The target is Cx9C motif-containing protein 4, mitochondrial, from a fungus of the class Agaricomycetes, and the binder is a nanobody of 114 residues. The chemical problem is a mixed surface. The target's helices offer greasy side chains such as L20, L24, L38 and V66, but set polar and charged ones among them, including Q21, N25, D35 and R69. Loops add T28, Y29 and the short stretch T59 to P62. A binder has to cover the greasy patches while giving the polar groups suitable partners. Every structure and every binding outcome below is computed; none of these proteins has been made or tested in a laboratory.

Target sequence: MSQGTPKPSEPPCQAEACALQACLNKNTYSPDKCDQHLRKLYKCCQSMYDSTDGKGESTACPMQSVVLRWLKTHGESP

Starting nanobody sequence: DVQLQESGGGLVQAGGSLRLSCAASGSISDAVIVGWWRQAPGKEREFVARILFFFGDQLADSVKGRFTISIDSAENTLALQMNRLKPEDTAVYYCFAYDSGSYWGQGTQVTVSS

The two are predicted to dock like this:
């Protein structure tokens, strides 16, 4: 997969995590303004876990169980 | 949905210390943000301290160097260590969590006497 190709020194989903962090820094008192960035990050993390049968890892991603729980609660399926 | 309960508030002399704790019904380390806000009577709620799971901790300038925020994963609690307390720190302190919705505790009163 070459779209937005990650470099070997960059963890999977790093771009999405950086976008979320930037949004949260701008919206200290209103983090719900950053929900779309959180969703994008967790969807990226879900794709990474799915493609690696749950064996992939990234410092930008929470554990798979957290991602699945969050996506399930917000109307997303794994 | 996270339920949060604060404890550890009370009356303390200026210069003293208190440690606040916040117990969570869900795993506190799963949240995107956990932190503390405070509100004095008749004033706006203000930010005190927060932890972002991918960025680390952040404290308001007014408490930097005096307050420390931490997570106890074994107890599943968020803590706020408050040192060198001032009367200006008197407020209701609220535990806060964000994982796509914002969740607030009921608050614990901290009163600092001069």
């Amino acid at each position: 997969m070459s779209q937005g190709t990650p470099k070997p020194s960059e963890p999977p989903c790093q771009a999405e995590a950086c976008a979320l962090q930037a949004c949260l820094n701008k919206n200290t008192y209103s983090p719900d303004k950053c929900d779309q960035h959180l969703r994008k990050l967790y969807k990226c993390c879900q794709s990474m876990y799915d493609s690696t049968d749950g064996k992939g890892e990234s410092t930008a991603c929470p554990m798979q169980s957290v991602v699945l729980r969050w996506l399930k609660t917000h109307g997303e399926s794994p | 949905d996270v339920q949060l309960q604060e404890s550890g508030g009370g009356l303390v002399q200026a210069g003293g210390s208190l440690r606040l704790s916040c117990a969570a019904s869900g795993s506190i380390s799963d949240a995107v943000i956990v932190g503390w806000w405070r509100q004095a009577p008749g004033k706006e709620r203000e930010f005190v301290a927060r932890i972002l799971f991918f960025f680390g901790d952040q404290l308001a300038d007014s408490v930097k160097g005096r307050f420390t925020i931490s997570i106890d994963s074994a107890e599943n609690t968020l803590a706020l260590q408050m040192n060198r307390l001032k009367p200006e720190d008197t407020a209701v302190y609220y535990c806060f969590a964000y994982d796509s919705g914002s969740y607030w505790g009921q608050g614990t009163q901290v009163t600092v006497s001069s």

Residues are numbered sequentially along each chain as shown, not by an antibody numbering scheme. The working design is the best one so far, and each variant is compared with it.

### Variant 1: D57E

The mutation D57E lengthens an acidic side chain in CDR2 of the starting nanobody. The variant is about as likely to bind as the starting design, by the model, so D57 stays. The model gives no trustworthy placement of the binder on the target either before or after the change, so no contact at position 57 can be read. Aspartate and glutamate carry the same negative charge, which may be why so little changes. With no reliable pose, the result says nothing firm about what this part of the target prefers.

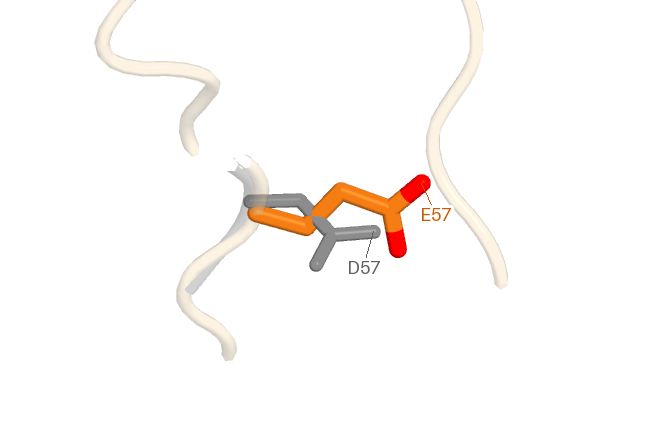
Close-up of D57E, with the old side chain in gray and the new one in orange, the old binder laid onto the new pose, and no target residue (blue) close enough to be drawn. Only one of the repeated predictions is pictured each time, with dashes for its possible hydrogen bonds; the discussion ignores those that don't recur across predictions.

### Variant 2: S100G

S100G removes a small polar side chain from CDR3, leaving glycine. The variant is more likely to bind, by the model, and it becomes the working design. The starting design has no reliable pose, so what S100 does at the interface is unknown. With glycine the binder settles into a credible predicted position, where G100 lies lightly against target residues D35, L38 and W70. Glycine's small size probably helps the loop come close to this surface, though the missing earlier pose leaves that explanation tentative.

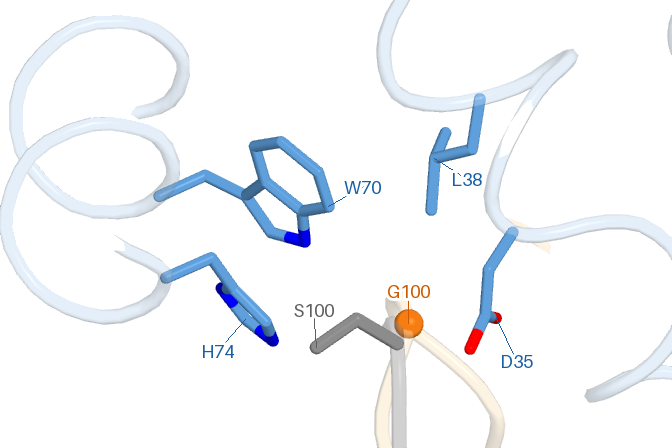
Close-up of S100G, with target residues D35, L38, W70 and H74.

### Variant 3: I33F

I33F exchanges a branched aliphatic side chain in CDR1 for an aromatic one. The model sees essentially no difference in binding, and the working design keeps I33. In that design, I33 rests against the target's L24. F33 holds on to L24 and also reaches P31, while F54 in CDR2 gains a contact with Q21. Phenylalanine is a chemically sensible partner for this greasy spot, yet the added contacts bring no predicted gain here, and the contacts alone don't explain why.

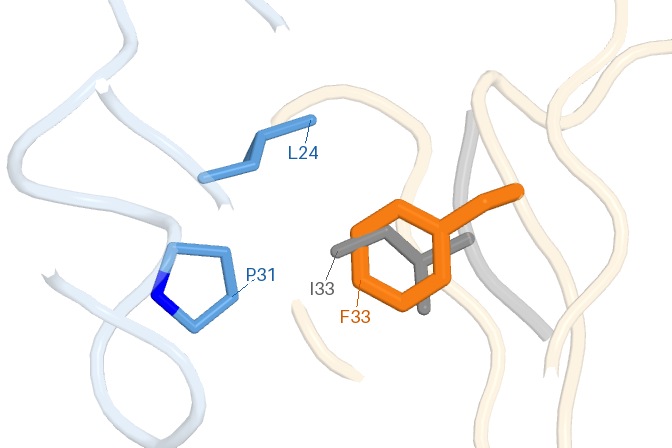
Close-up of I33F, with target residues L24 and P31.

### Variant 4: L52A/Y98P

This variant combines two mutations: L52A trims a greasy side chain in CDR2, and Y98P replaces a tyrosine in CDR3 with proline. Together they make the design less likely to bind, by the model, and neither is carried forward. Before the change, L52 makes slight contact with L24 and N25. Y98 does much more: it lies against P31 and L38, and hydrogen-bonds to D35 and to the backbone of P31. Afterwards the model has no dependable pose. Proline has no hydroxyl and no aromatic ring, so the loss of tyrosine's mixed contacts is a likely contributor, but the pair doesn't show how much each mutation costs.

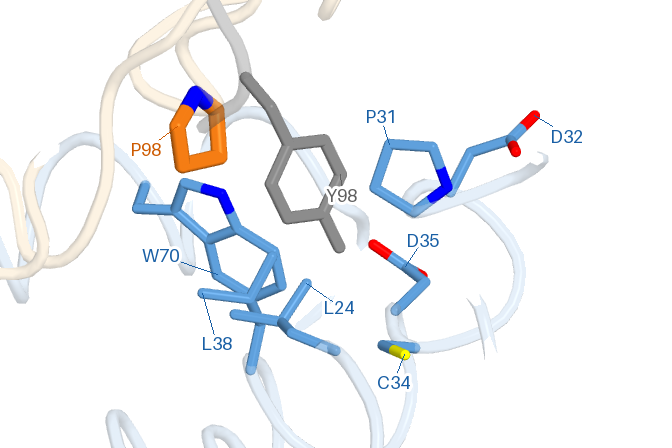
Close-up of Y98P, with target residues L24, P31, D32, C34, D35, L38 and W70.

### Variant 5: D30E/V32Q

Two CDR1 residues change here: D30E keeps an acid but lengthens it, and V32Q turns a greasy side chain polar. The pair is predicted to bind less well than the working design, which stays unchanged. In the working design D30 only grazes V66, whereas V32 sits against L38. The new pose is too uncertain to show what replaces these contacts. Putting a polar glutamine where valine meets a leucine is a plausible cause, although D30E may also play a part.

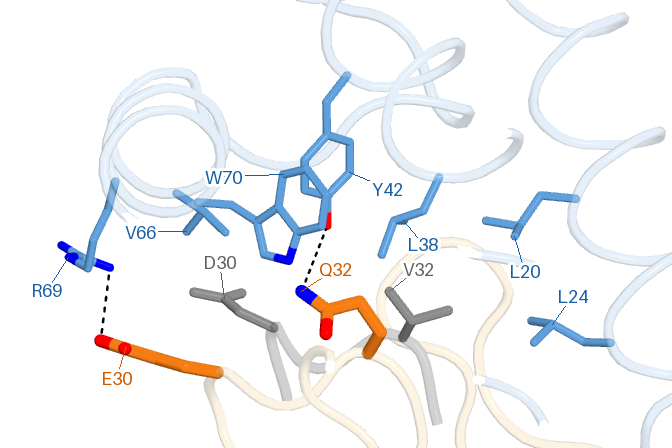
Close-up of V32Q and D30E, with target residues L20, L24, L38, Y42, V66, R69 and W70.

### Variant 6: G101F

In CDR3, G101F puts a large aromatic ring where there was no side chain at all. A predicted loss follows, and G101 is retained. The glycine makes only a light contact with H74 of the target, and with phenylalanine the model can no longer place the binder reliably. The likely problem is bulk: a position that touches the target so lightly through glycine may have no room for a ring.

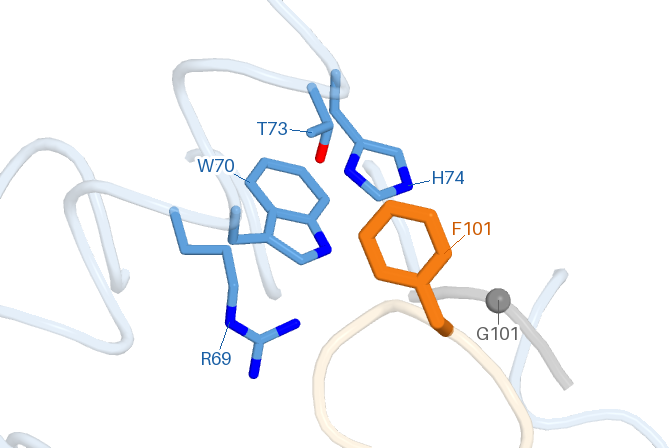
Close-up of G101F, with target residues R69, W70, T73 and H74.

### Variant 7: F55G

F55G strips the aromatic side chain from a CDR2 position. By the model, the variant is neither more nor less likely to bind to any meaningful degree, so F55 remains in the working design. F55 rests on Q21 of the target, and G55 has no lasting contact there. However, the neighboring CDR2 residues L52 and F54 both take up contact with Q21. That shift may compensate for the missing ring, leaving the prediction level.

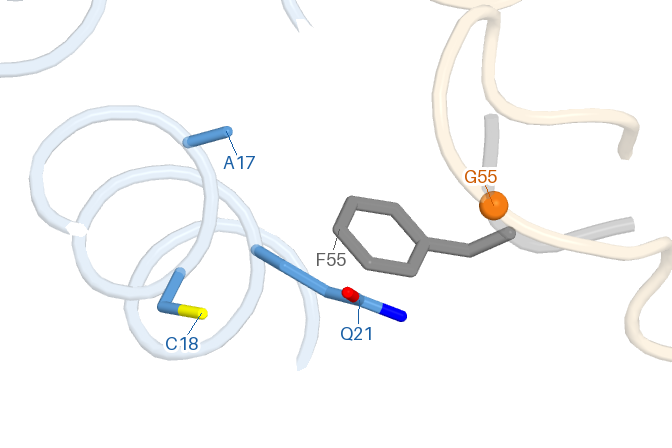
Close-up of F55G, with target residues A17, C18 and Q21.

### Variant 8: V32L

V32L tests position 32 of CDR1 on its own, replacing valine with a slightly larger greasy residue. The variant is less likely to bind, by the model, and V32 is kept. Valine's contact is with L38 on a target helix; with leucine, no pose is credible enough to read. Since leucine is just as greasy, polarity can't be the issue this time. Size or shape may be, which would suggest that the space around V32 is limited.

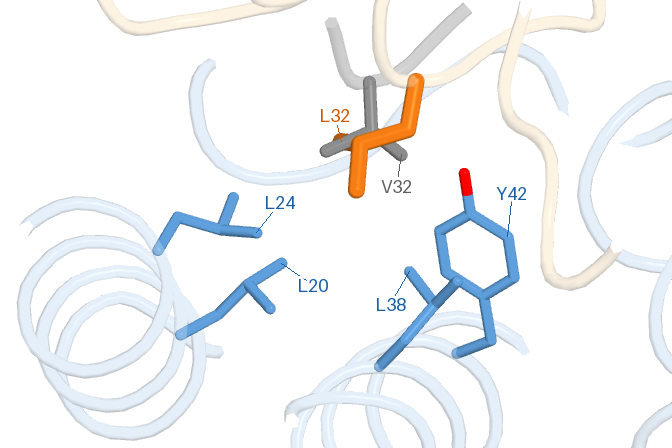
Close-up of V32L, with target residues L20, L24, L38 and Y42.

### Variant 9: F54W/G101L

F54W enlarges an aromatic side chain in CDR2, while G101L adds a greasy side chain in CDR3. Made together, they lower the predicted chance of binding, and the working design is unchanged. F54 lies against A60 in a target loop, and G101 lightly touches H74. Neither contact can be followed into the variant, whose pose is unreliable. Added bulk is again a reasonable suspect, particularly at G101, where phenylalanine alone is also unfavorable, but the share due to F54W remains unknown.

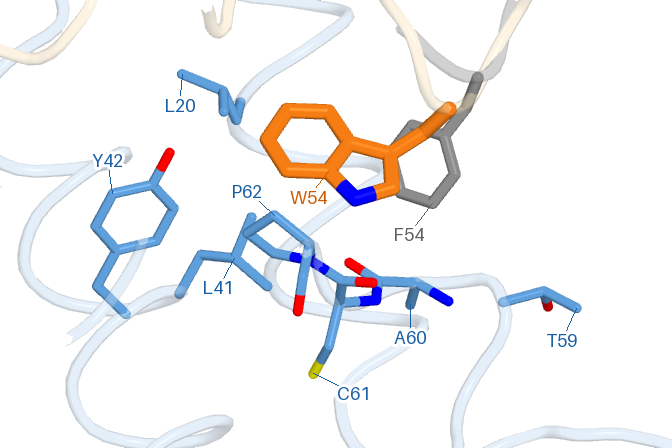
Close-up of F54W, with target residues L20, L41, Y42, T59, A60, C61 and P62.

### Variant 10: R50I

R50I replaces a long, positively charged CDR2 side chain with a greasy one. This is a predicted loss, so R50 stays. The arginine hydrogen-bonds to the backbone of L24 and to N25, at a polar point beside the target's greasy surface. Isoleucine's side chain can't form hydrogen bonds, which probably accounts for much of the effect. The variant's own pose is too doubtful to show any substitute contact.

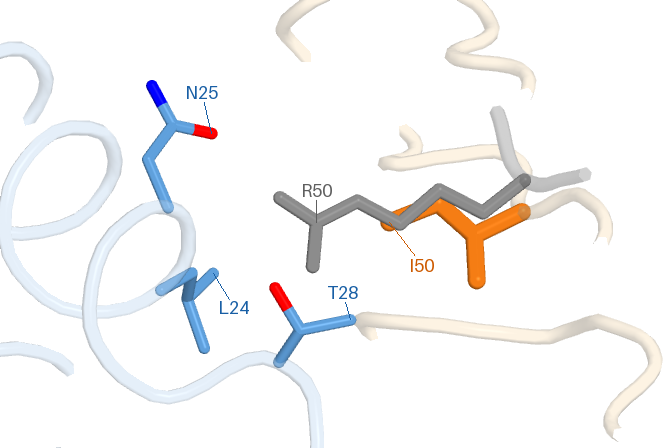
Close-up of R50I, with target residues L24, N25 and T28.

### Variant 11: S29H/F54L

Here S29H brings a larger, polar ring into CDR1, and F54L exchanges an aromatic side chain in CDR2 for a smaller aliphatic one. The pair gives a large predicted gain, and both mutations enter the working design. S29 has no steady contact with the target, while H29 just reaches V66. At position 54, phenylalanine touches A60 alone, but leucine covers A60, C61 and P62. Elsewhere, R50 gains contact with T28 and F55 with L20. The compact leucine may suit the small loop residues better, yet the two mutations aren't separated, so the gain can't be assigned to either.

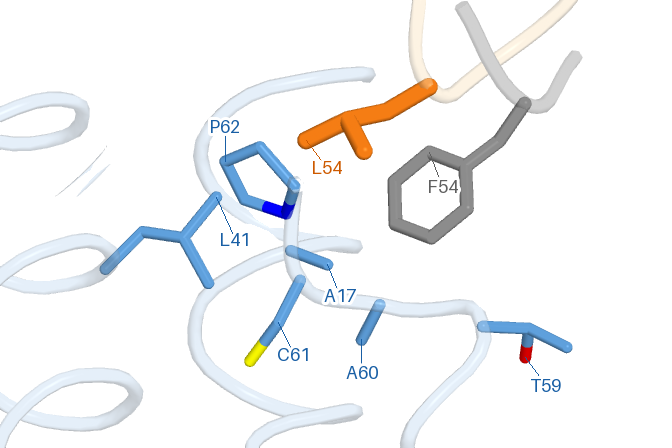
Close-up of F54L, with target residues A17, L41, T59, A60, C61 and P62.

### Variant 12: R50N/L54M

R50N shortens a charged CDR2 side chain to a neutral polar one, and L54M swaps leucine for the longer, more flexible methionine. The combination is much less likely to bind, by the model, and is not carried forward. In the working design R50 hydrogen-bonds to the backbone of L24 and touches T28, while L54 covers A60, C61 and P62. The variant has no trustworthy pose. Asparagine can still hydrogen-bond, but it is shorter than arginine and may not reach. How the loss divides between the two positions is unresolved.

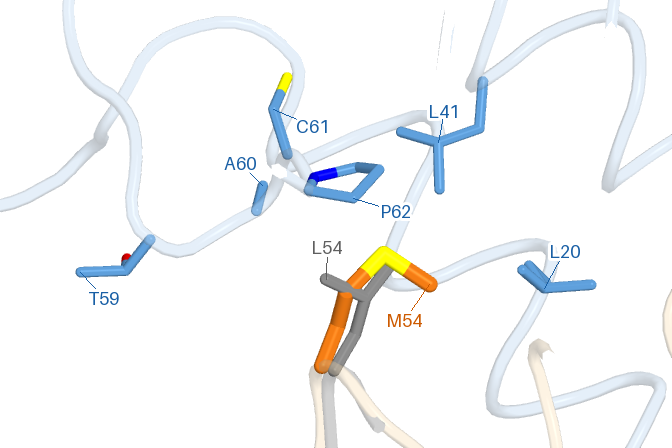
Close-up of L54M, with target residues L20, L41, T59, A60, C61 and P62.

### Variant 13: I33F

I33F returns in CDR1, this time in a working design that carries G100, H29 and L54. The variant is more likely to bind, by the model, and F33 joins the working design. Both side chains touch L24 and P31, so the difference isn't a new partner for position 33 itself. Around it, L52 and Y98 gain contact with L24, while W37 and R50 give up T28 and Y98 gives up D32. Phenylalanine's larger greasy surface may support the tighter grouping around L24. The same mutation is neutral in the earlier design, so its value appears to depend on its surroundings.

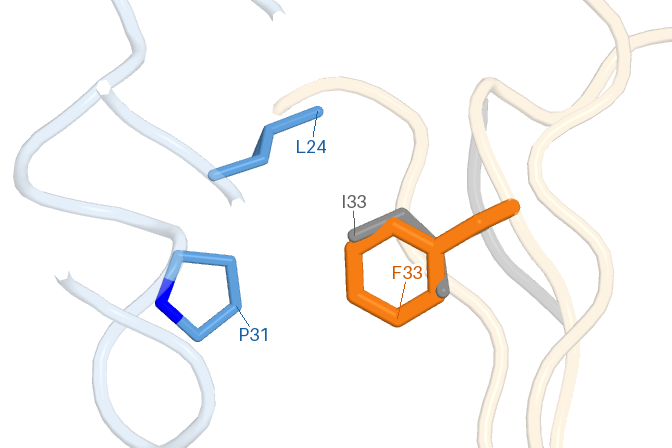
Close-up of I33F, with target residues L24 and P31.

### Variant 14: F55G

F55G is also tried again, removing the CDR2 ring from the current working design. The result is a large predicted loss, and F55 is kept. F55 now spans A17, L20 and Q21 on the target, whereas G55 only brushes Q21. L54 also loses C61 and P62, and Y98 loses L24. The earlier F55G variant is neutral, when F55 touches Q21 alone and neighbors take over that contact. Here the ring seems to matter more because it covers more of the helix, and nothing replaces it.

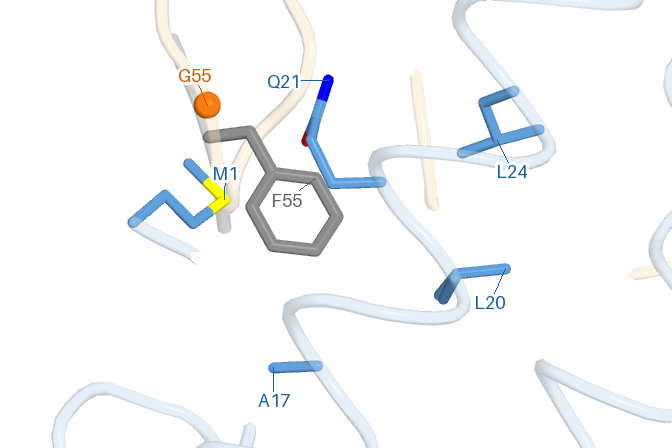
Close-up of F55G, with target residues M1, A17, L20, Q21 and L24.

### Variant 15: D30L/F33T

Both mutations lie in CDR1: D30L turns an acid into a greasy residue, and F33T turns an aromatic ring into a small polar side chain. Together they make binding much less likely, by the model, and the working design stands. D30 forms a salt bridge with R69, while L30 merely lies against V66 and R69. F33 touches L24 and P31, and T33 has no steady contact. W37 regains T28 and Y98 regains D32, without rescuing the prediction. Losing a charge pair and a greasy contact are both plausible causes, and the variant can't rank them.

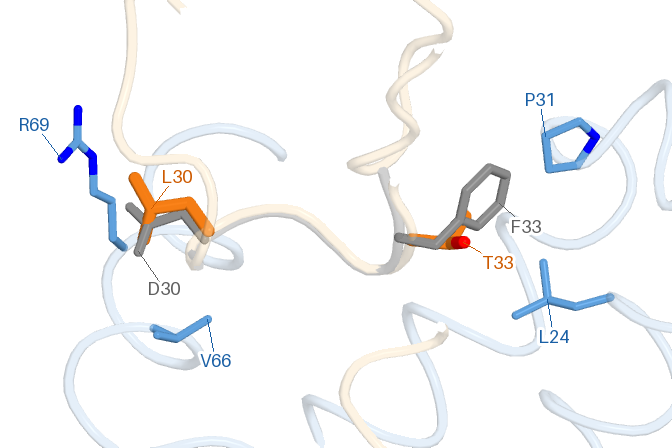
Close-up of D30L and F33T, with target residues L24, P31, V66 and R69.

### Variant 16: D99E

D99E lengthens an acidic side chain in CDR3 without changing its charge. Predicted binding is practically the same, so D99 is retained. In both versions, the backbone of residue 99 hydrogen-bonds to W70 of the target. Because that contact doesn't come from the side chain, it is reasonable that one extra carbon group makes little difference.

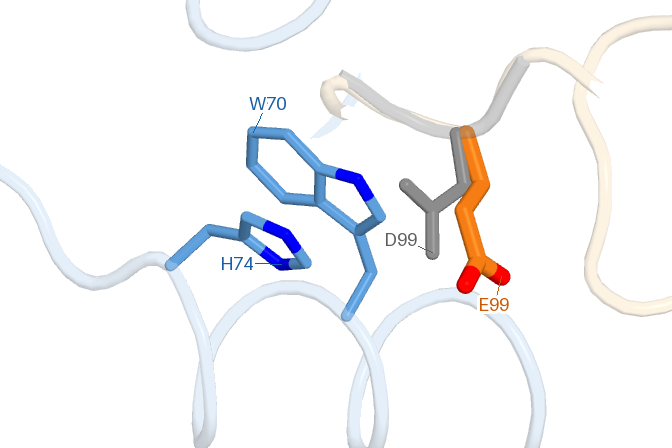
Close-up of D99E, with target residues W70 and H74.

### Variant 17: Q58Y

In CDR2, Q58Y replaces a polar amide side chain with a bulky aromatic one. The variant is far less likely to bind, by the model, and Q58 remains. Q58 hydrogen-bonds to N25 of the target, a good match between two polar side chains. Y58 has no steady contact. R50 picks up a hydrogen bond to N25, but F55 loses L20, and the exchange doesn't rescue the prediction. Tyrosine's bulk and the loss of the amide are the likely reasons.

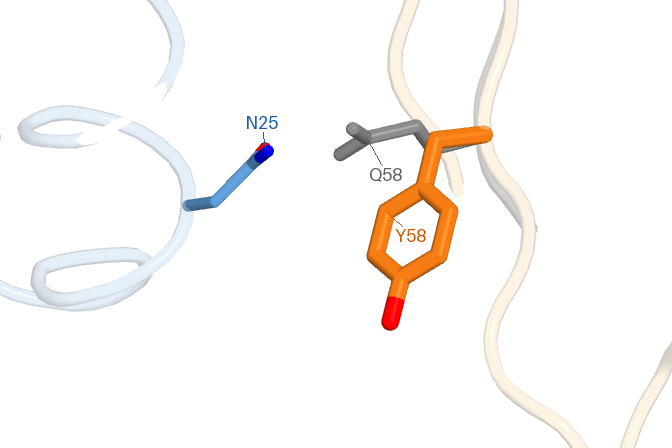
Close-up of Q58Y, with target residue N25.

### The overall best

The best design is the working design after variant 13. It differs from the start by S29H, I33F, F54L and S100G, and the model rates it far more likely to bind than the start, with a confident predicted interface.

Final nanobody sequence: DVQLQESGGGLVQAGGSLRLSCAASGSIHDAVFVGWWRQAPGKEREFVARILFLFGDQLADSVKGRFTISIDSAENTLALQMNRLKPEDTAVYYCFAYDGGSYWGQGTQVTVSS

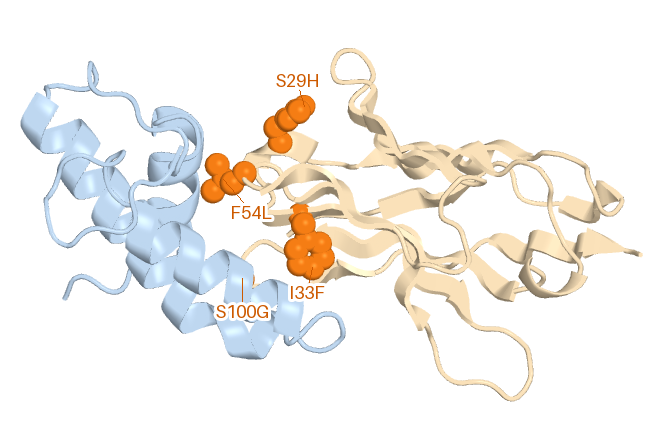
The whole final complex, with the target in pale blue, the binder in pale orange, and the side chains that differ from the start as orange spheres.

### What this target favors in a binder

The predictions favor a greasy core with polar contacts around it. In CDR1, position 33 favors phenylalanine against L24 and P31, at least once the rest of the interface is in place. Position 32 favors valine against L38; leucine alone is unfavorable, and glutamine is too, though only tested beside D30E. An acid at position 30 can pair with R69, but its worth is never isolated.

In CDR2, F55 should keep its ring over A17, L20 and Q21, which matters in the later design but not the earlier one. Leucine at 54 suits A60, C61 and P62, though every change there comes with another. R50 favors a long side chain able to hydrogen-bond near L24, and Q58 a polar one for N25.

In CDR3, the predictions favor glycine at 100 and no bulk at 101. Y98 offers both a ring for L24, P31 and L38 and polar contacts with D35 and the P31 backbone, although its only replacement is paired with L52A. D99 tolerates glutamate, in keeping with its backbone contact to W70.

What to avoid, on these predictions, is bulk where the binder runs close to the target, greasy replacements for hydrogen-bonding side chains, and the loss of rings that cover the helices.